Redesigning a nanobody against a Faecalibacillus DUF3846 protein

The target was a DUF3846 domain-containing protein from Faecalibacillus: MKILIKHPETKPEELEILKLDLQNLSALLECWDIEVIKRPPFDELDIIILADGDGKLRDKQYNFEMWHGGIDKTVLVGTVLFVGINKQDQWIGLSNEQINFVKESFK

The starting nanobody, numbered sequentially along its chain, was: QVQLQESGGGLVQPGGSLRLSCAASGSISGYDNVGWYRQAPGKQREPVAISITGRYTLYAEPVKGRFTISRDNAQNKVYLQMNSLKPEDTAVYYCWLRNRALGEESWGQGTQVTVSS

A model of the two together, with the target as the first chain:
Amino acid sequence: MKILIKHPETKPEELEILKLDLQNLSALLECWDIEVIKRPPFDELDIIILADGDGKLRDKQYNFEMWHGGIDKTVLVGTVLFVGINKQDQWIGLSNEQINFVKESFK
Amino acid sequence: QVQLQESGGGLVQPGGSLRLSCAASGSISGYDNVGWYRQAPGKQREPVAISITGRYTLYAEPVKGRFTISRDNAQNKVYLQMNSLKPEDTAVYYCWLRNRALGEESWGQGTQVTVSS
């Protein structure tokens, strides 16, 4: 399945993975405590963000911020993943349309 | 911050089953993530199973399909049902709770699981 990985100071990159299991995700995110971010604008297109839940406490590098309207924003640090979600709240690969939306968001 | 105590470990034959229980000293309903980790002799502690926000469950690949994590907020307990046990599952198993909003986490003291061939 295809997902997107975004490191600090880089554009989102396509990553082909076999499985969304705990070992693979923990290795990619460099953490054990995975945070799920399901907020606008990405959640409106069935896209969630996975991040290090302790990244700020571990002083990881600033990546980007995500606006939710008005003054409401989320600041993300360290490496993040963009993953698709279905109606059953299962984590799945991204469609081409979802990949394009994420990539356009970081032009 | 709650205190955690694991139980249900022991010696079991390959192919056997165990149910680990983690009792919390207080309410666990405010904890977003619950999990089980394990540490084999001479190895680093590794995640086994994590339940995220009560909606998402992740398993380490070697245990997928054999282990099931669950929680009981009413009894303030977390469980790990372990089926089809293998010698490779021999480790100390730790339960773990995380409240990300408050920056709180708790670890249990561990329970030994030994699967002898």
């Amino acid at each position: 399945m295809k997902i997107l990985i975004k490191h600090p100071e880089t554009k989102p990159e396509e990553l082909e993975i076999l499985k969304l299991d705990l070992q693979n995700l923990s290795a990619l995110l460099e953490c054990w405590d995975i945070e799920v971010i399901k907020r606008p604008p990405f959640d409106e297109l069935d896209i969630i963000i996975l991040a290090d839940g302790d990244g700020k406490l571990r002083d990881k590098q600033y990546n980007f911020e995500m606006w939710h309207g008005g003054i409401d924003k989320t600041v993300l640090v360290g490496t993040v993943l963009f993953v698709g979600i279905n109606k059953q709240d299962q984590w799945i690969g991204l469609s081409n349309e979802q990949i394009n939306f994420v990539k356009e968001s970081f032009k | 911050q709650v205190q955690l105590q694991e139980s249900g470990g022991g010696l079991v034959q390959p192919g056997g089953s165990l149910r680990l229980s983690c009792a919390a000293s207080g309410s666990i309903s405010g904890y977003d993530n619950v999990g089980w980790y394990r540490q084999a002799p001479g190895k680093q502690r590794e995640p086994v199973a994590i339940s995220i926000t009560g909606r998402y469950t992740l398993y380490a690949e070697p245990v997928k399909g054999r282990f099931t994590i669950s929680r009981d907020n009413a009894q303030n307990k977390v469980y790990l049902q372990m089926n089809s046990l293998k010698p490779e599952d021999t480790a100390v198993y730790y339960c773990w709770l995380r409240n990300r909003a408050l920056g709180e986490e708790s670890w249990g003291q561990g329970t030994q699981v030994t699967v002898s061939s």

All structures and binding outcomes here were computed, and none was measured.

The first step was I50->Y, in the binder's CDR2, where isoleucine rested against the target's L22. The variant's predicted affinity sank below that of the starting design, which remained the parent. Tyrosine gave no reliable pose, though its ring may have been too bulky for the space.

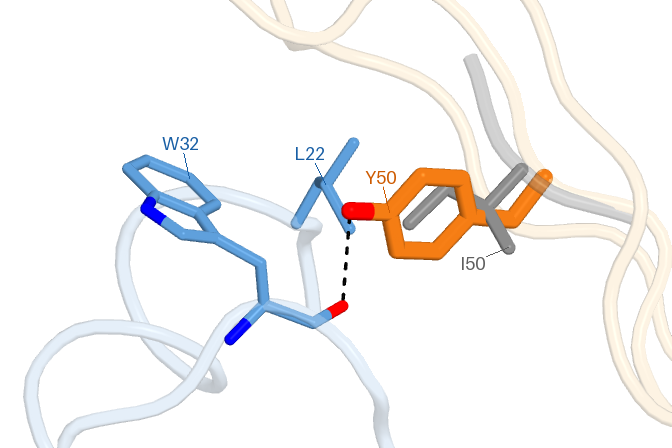
I50->Y near target L22 and W32, with the old side chain gray, the new one orange and target residues blue. Only one of the repeated predictions is pictured each time, with dashes for its possible hydrogen bonds; some don't hold up in repeat predictions, and the text doesn't count them.

Next came T53->D, at a CDR2 threonine with no lasting target contact. I'd call it a big winner for predicted binding, and it became the parent. Aspartate only grazed the target's V36, so the contacts did not explain the gain.

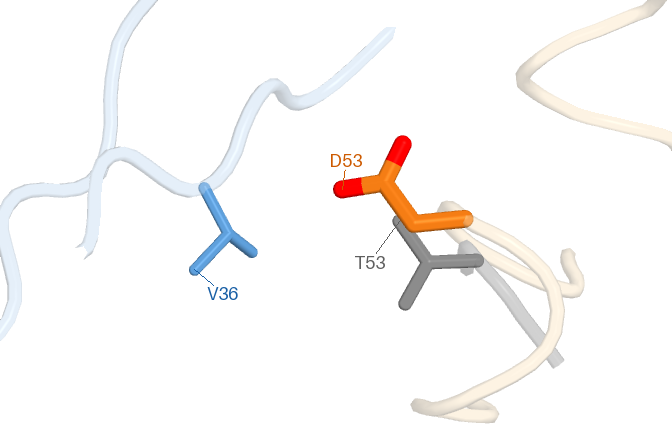
T53->D beside target V36.

Y56->P replaced a CDR2 tyrosine that lay against the target's V36, I85, D89 and W91. Introduced into the parent, it produced a large loss in predicted binding. The variant could not be placed with confidence. Proline probably gave up the ring's broad contact surface and may also have distorted the loop.

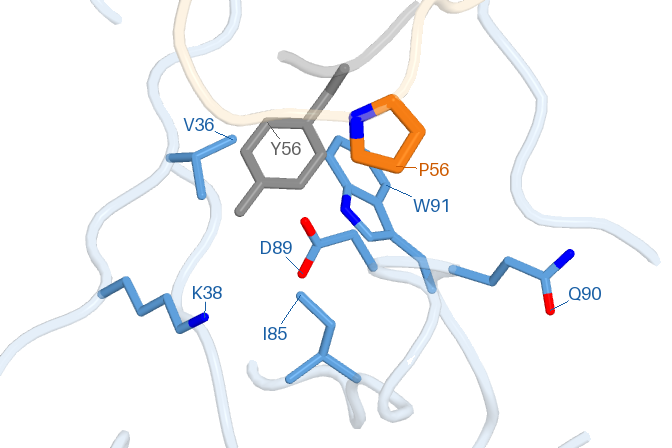
Y56->P, overlaid on the parent's pose, with target V36, K38, I85, D89, Q90 and W91.

D53->W exchanged the aspartate that skimmed the target's V36 for tryptophan. This variant was predicted to bind far less tightly than the parent. No dependable pose emerged, leaving the added bulk and the lost charge both plausible causes.

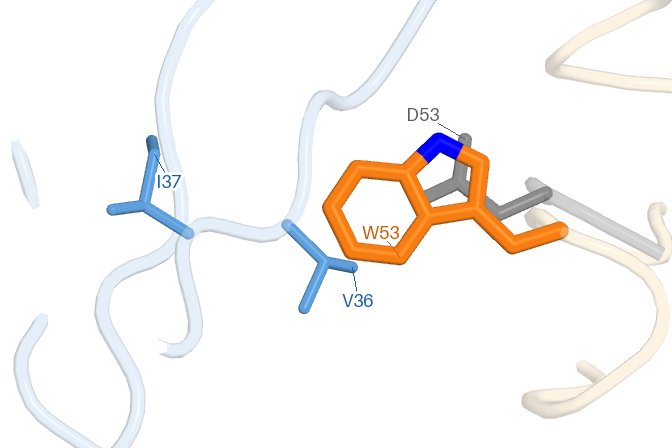
D53->W near target V36 and I37.

In CDR3, G103->S altered a glycine that just brushed the target's L57. Predicted affinity stayed about level with the parent's. Serine made fuller contact with L57, apparently to little benefit, and glycine was retained.

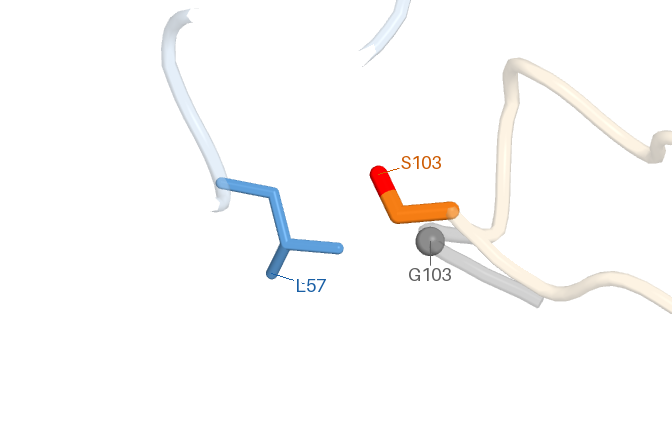
G103->S beside target L57.

D53->S put a small, neutral side chain in place of the aspartate at the edge of the target's V36. I'd call it a loser for predicted binding. Serine, like the original threonine, held no steady contact. That suggested the carboxylate mattered, perhaps through loop shape or longer-range electrostatics.

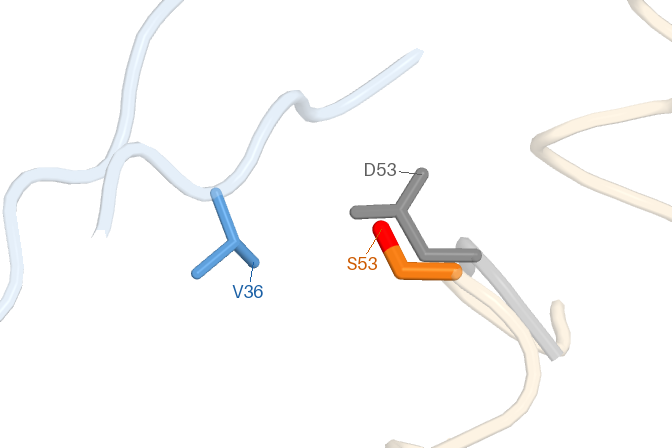
D53->S beside target V36.

G103->Q added a longer polar side chain where glycine lightly met the target's L57. It produced essentially no net change in modelled binding and was not kept. Glutamine leaned on L57 as serine had, so this position seemed tolerant, with little to gain from that contact.

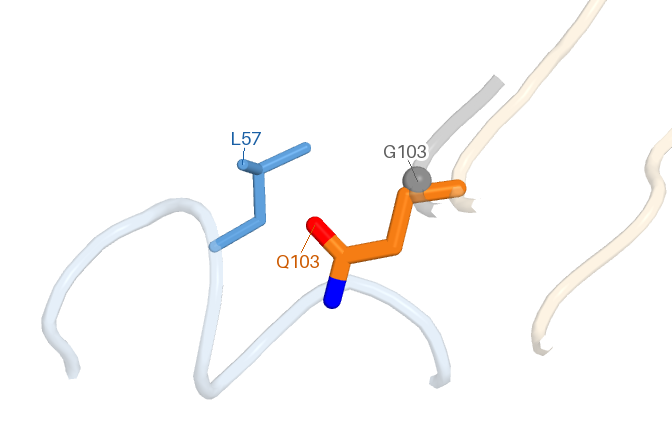
G103->Q beside target L57.

Y56->F removed the hydroxyl from the tyrosine covering the target's V36, I85, D89 and W91. The variant was computed to bind less tightly than the parent. Phenylalanine touched the same residues, which pointed to a role for the hydroxyl itself, possibly as a polar partner for D89.

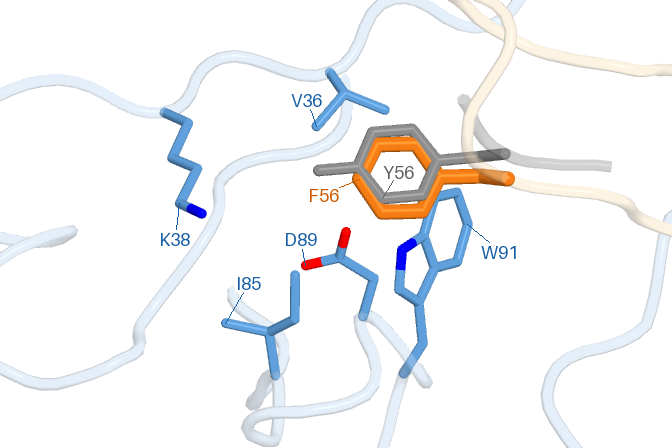
Y56->F among target V36, K38, I85, D89 and W91.

R98->F changed a CDR3 arginine that pressed on the target's D33 and formed salt bridges with D33 and D54. Predicted affinity fell far below the parent's. Phenylalanine still reached those aspartates but could not pair with their charges, and a hydrophobic ring probably made a poor neighbor for an acidic patch.

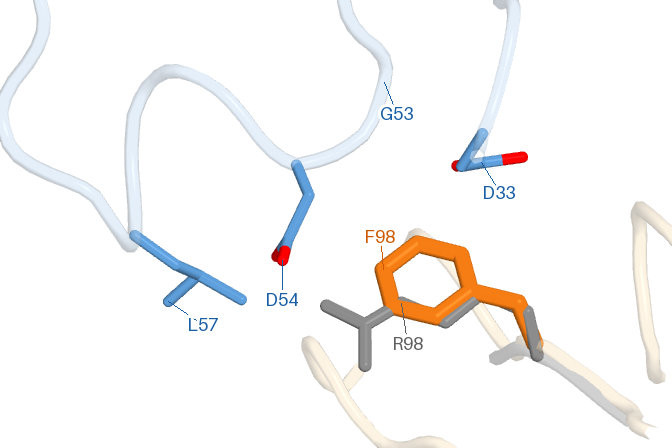
R98->F with target D33, G53, D54 and L57.

Y56->L substituted a branched aliphatic side chain for the ring on the target's V36, I85, D89 and W91. I'd call it a heavy loser for modelled binding. Its pose was uncertain, but hydrophobicity alone seemed insufficient where a flat aromatic face had been.

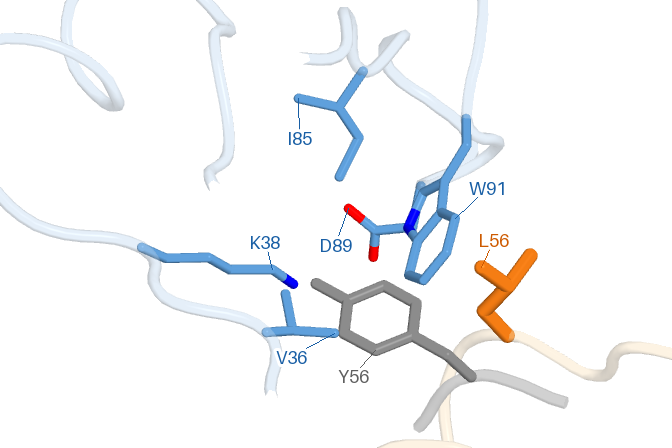
Y56->L among target V36, K38, I85, D89 and W91.

In the binder's CDR1, N33->H replaced an asparagine that hydrogen-bonded to the target's D33 and to the backbone of its I34. In the parent, this produced a steep drop in predicted binding. There was no trustworthy pose to inspect. Hydrogen bonds depend on distance and angle, and the larger ring probably could not reproduce the amide's geometry.

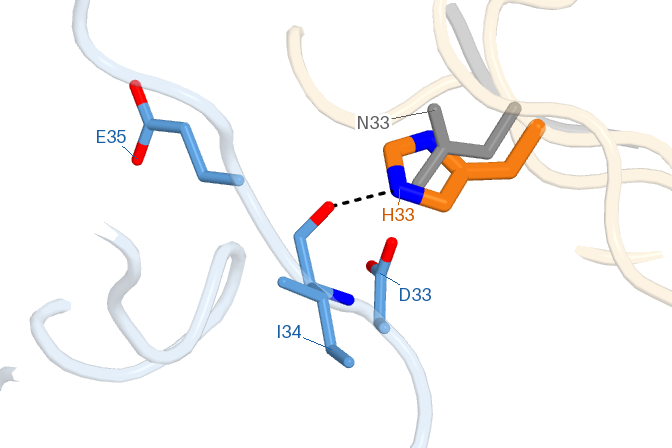
Binder N33->H facing target D33, I34 and E35.

Y56->D placed a short acidic residue where tyrosine spanned the target's V36, I85, D89 and W91. This variant was expected to bind much less tightly than the parent. Aspartate formed a salt bridge with the target's K38 and still touched W91, but left the rest of the patch. The new charge pair apparently could not repay the lost packing.

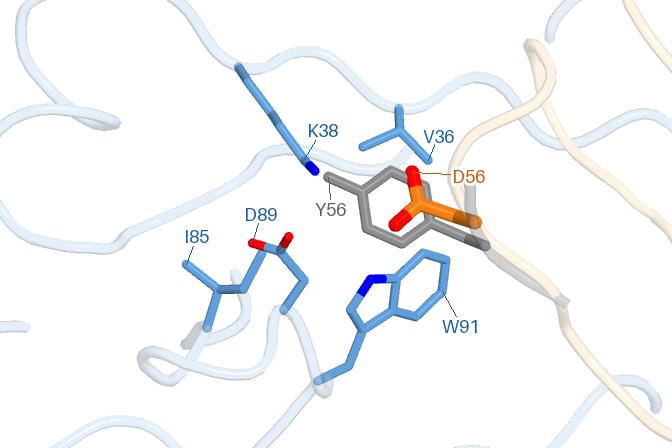
Y56->D among target V36, K38, I85, D89 and W91.

I50->L moved the branch point of the side chain resting on the target's L22. Predicted affinity rose above the parent's, and the substitution was carried forward alongside D53. Leucine kept L22 and also reached the target's I34, probably filling the hydrophobic space better with no added bulk.

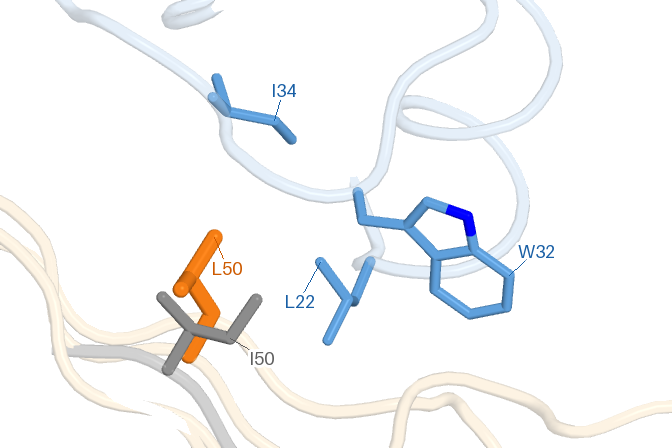
I50->L with target L22, W32 and I34.

L58->A shortened a CDR2 leucine nestled against the target's L22, L25 and W91. I'd call it a major loser for predicted binding. Alanine retained L22 and W91 but no longer met L25. A like-charge approach between binder E105 and target D54 also disappeared, yet any relief seemed outweighed by the thinner hydrophobic packing.

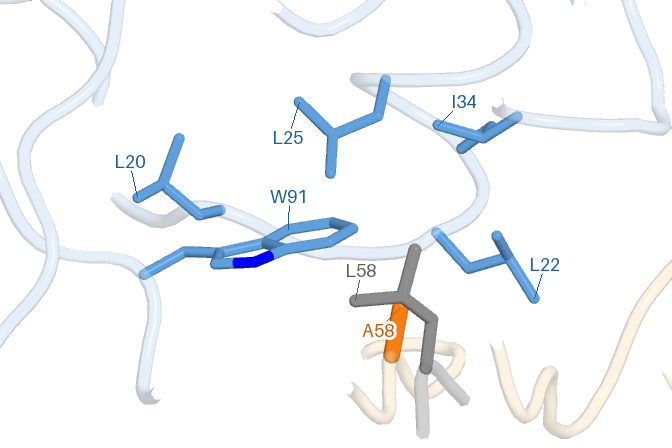
L58->A with target L20, L22, L25, I34 and W91.

L50->W enlarged the leucine touching the target's L22 and I34. Introduced into the parent, it produced a large loss in computed binding. Tryptophan added contact with the target's W32, and binder L58 picked up target D21. However, binder N33 and Y37 lost their hydrogen bonds to the target backbone at I34 and W32, respectively, and binder I52 came away from I34. The big ring probably pushed its neighbors out of position, consistent with the earlier tyrosine result.

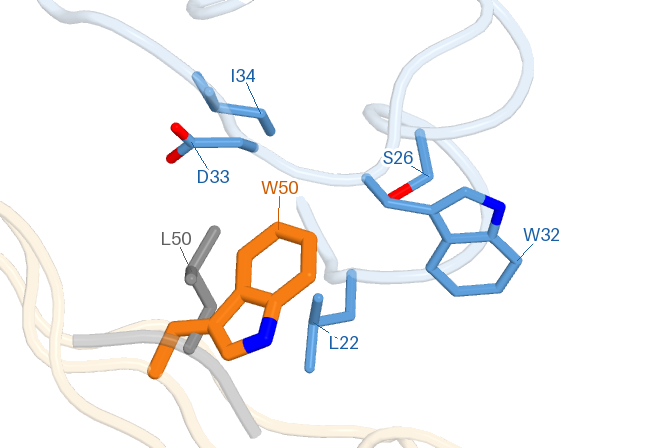
L50->W with target L22, S26, W32, D33 and I34.

W96->R changed a CDR3 tryptophan lying against the target's D33. The variant was predicted to bind more tightly than the parent and took its place. Arginine formed salt bridges with the target's D33 and D54, while binder R98 traded its bridge to D33 for a hydrogen bond to the target's G53 backbone. Binder N33 and L50 also settled against D33, and binder L58 lost target L25. A positive charge likely suited this acidic patch better than an indole.

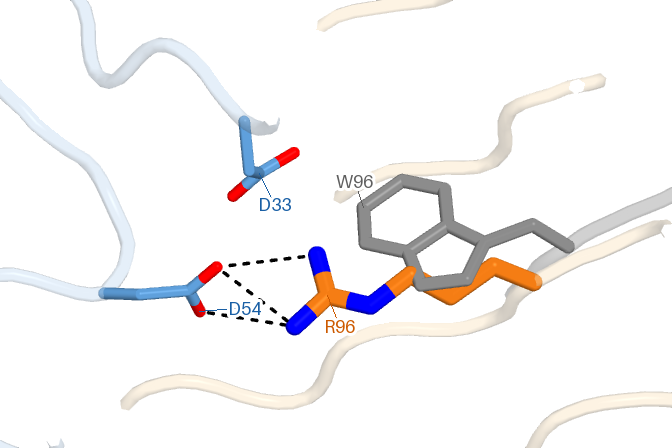
W96->R facing target D33 and D54.

Y56->H put a smaller, more polar ring where tyrosine met the target's V36, I85, D89 and W91. Modelled affinity sank below the parent's. Histidine kept only W91. Binder E61 gained a backbone hydrogen bond to target Q23, while binder Y59 lost its own to target L22. Histidine probably preserved some aromatic packing but covered too little of the patch.

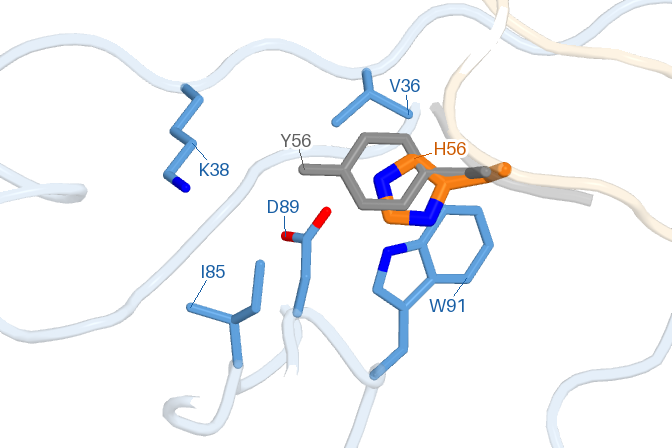
Y56->H among target V36, K38, I85, D89 and W91.

Y59->F took the hydroxyl off a CDR2 tyrosine whose backbone hydrogen-bonded to that of the target's L22. I'd call it neutral for predicted binding, and the parent kept tyrosine. The bond survived, presumably because it did not involve the side chain. Binder R96 lost its salt bridge to target D33 at no evident cost.

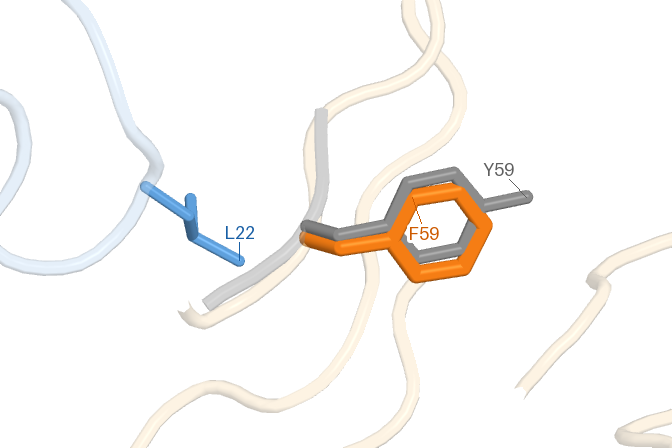
Y59->F beside target L22.

R100->H replaced a CDR3 arginine that lay along the target's E35 and G53 and formed a salt bridge with E35. Introduced into the parent, it produced a gain in predicted binding and was kept. Histidine preserved the packing and hydrogen-bonded to the target's D33 and G53 backbone. The E35 bridge was gone, binder R96 lost its bridge to D33, and binder Y56 left target I85. Well-placed hydrogen bonds from a compact ring may have more than compensated.

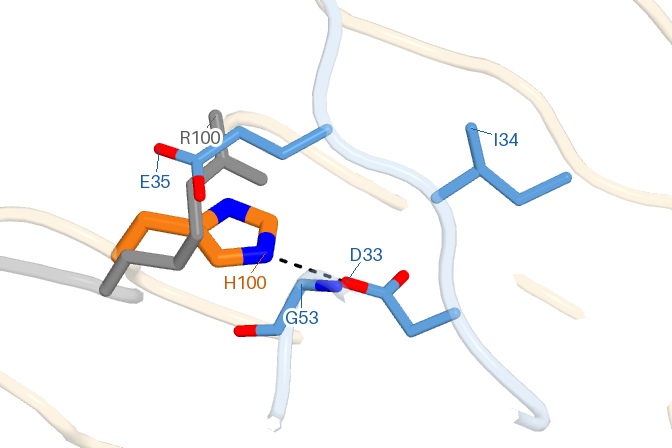
R100->H with target D33, I34, E35 and G53.

The best design carried T53->D + I50->L + W96->R + R100->H and was predicted, with a confident interface, to bind far better than the start: QVQLQESGGGLVQPGGSLRLSCAASGSISGYDNVGWYRQAPGKQREPVALSIDGRYTLYAEPVKGRFTISRDNAQNKVYLQMNSLKPEDTAVYYCRLRNHALGEESWGQGTQVTVSS

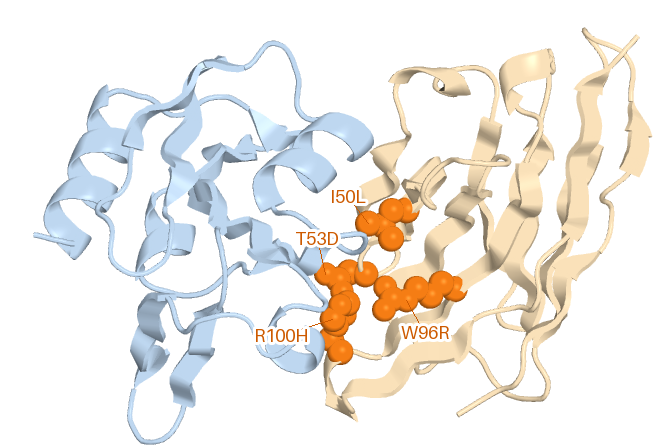
The final complex, with the target pale blue, the binder pale orange and the substituted side chains as orange spheres.

The predictions favored a binder that met the target's hydrophobic surface with a closely fitted CDR2. That meant leucine at 50 against target L22 and I34, leucine at 58 against target L22 and W91, and tyrosine at 56 across target V36 and W91, with a hydrogen bond to D89 in the final model. Aspartate was preferred at binder position 53, for reasons the contacts left open. Framework residues Y37, R45, P47 and W107 surrounded the target's W32, though none was varied.

Around the target's acidic D33, E35 and D54, the predictions favored arginines at binder positions 96 and 98, with hydrogen bonds from asparagine at 33 and histidine at 100. They argued against aromatic bulk at 50 or 53, a shortened side chain at 58, histidine at 33, a hydrophobic ring at 98, and every replacement tried at 56, especially the nonaromatic ones.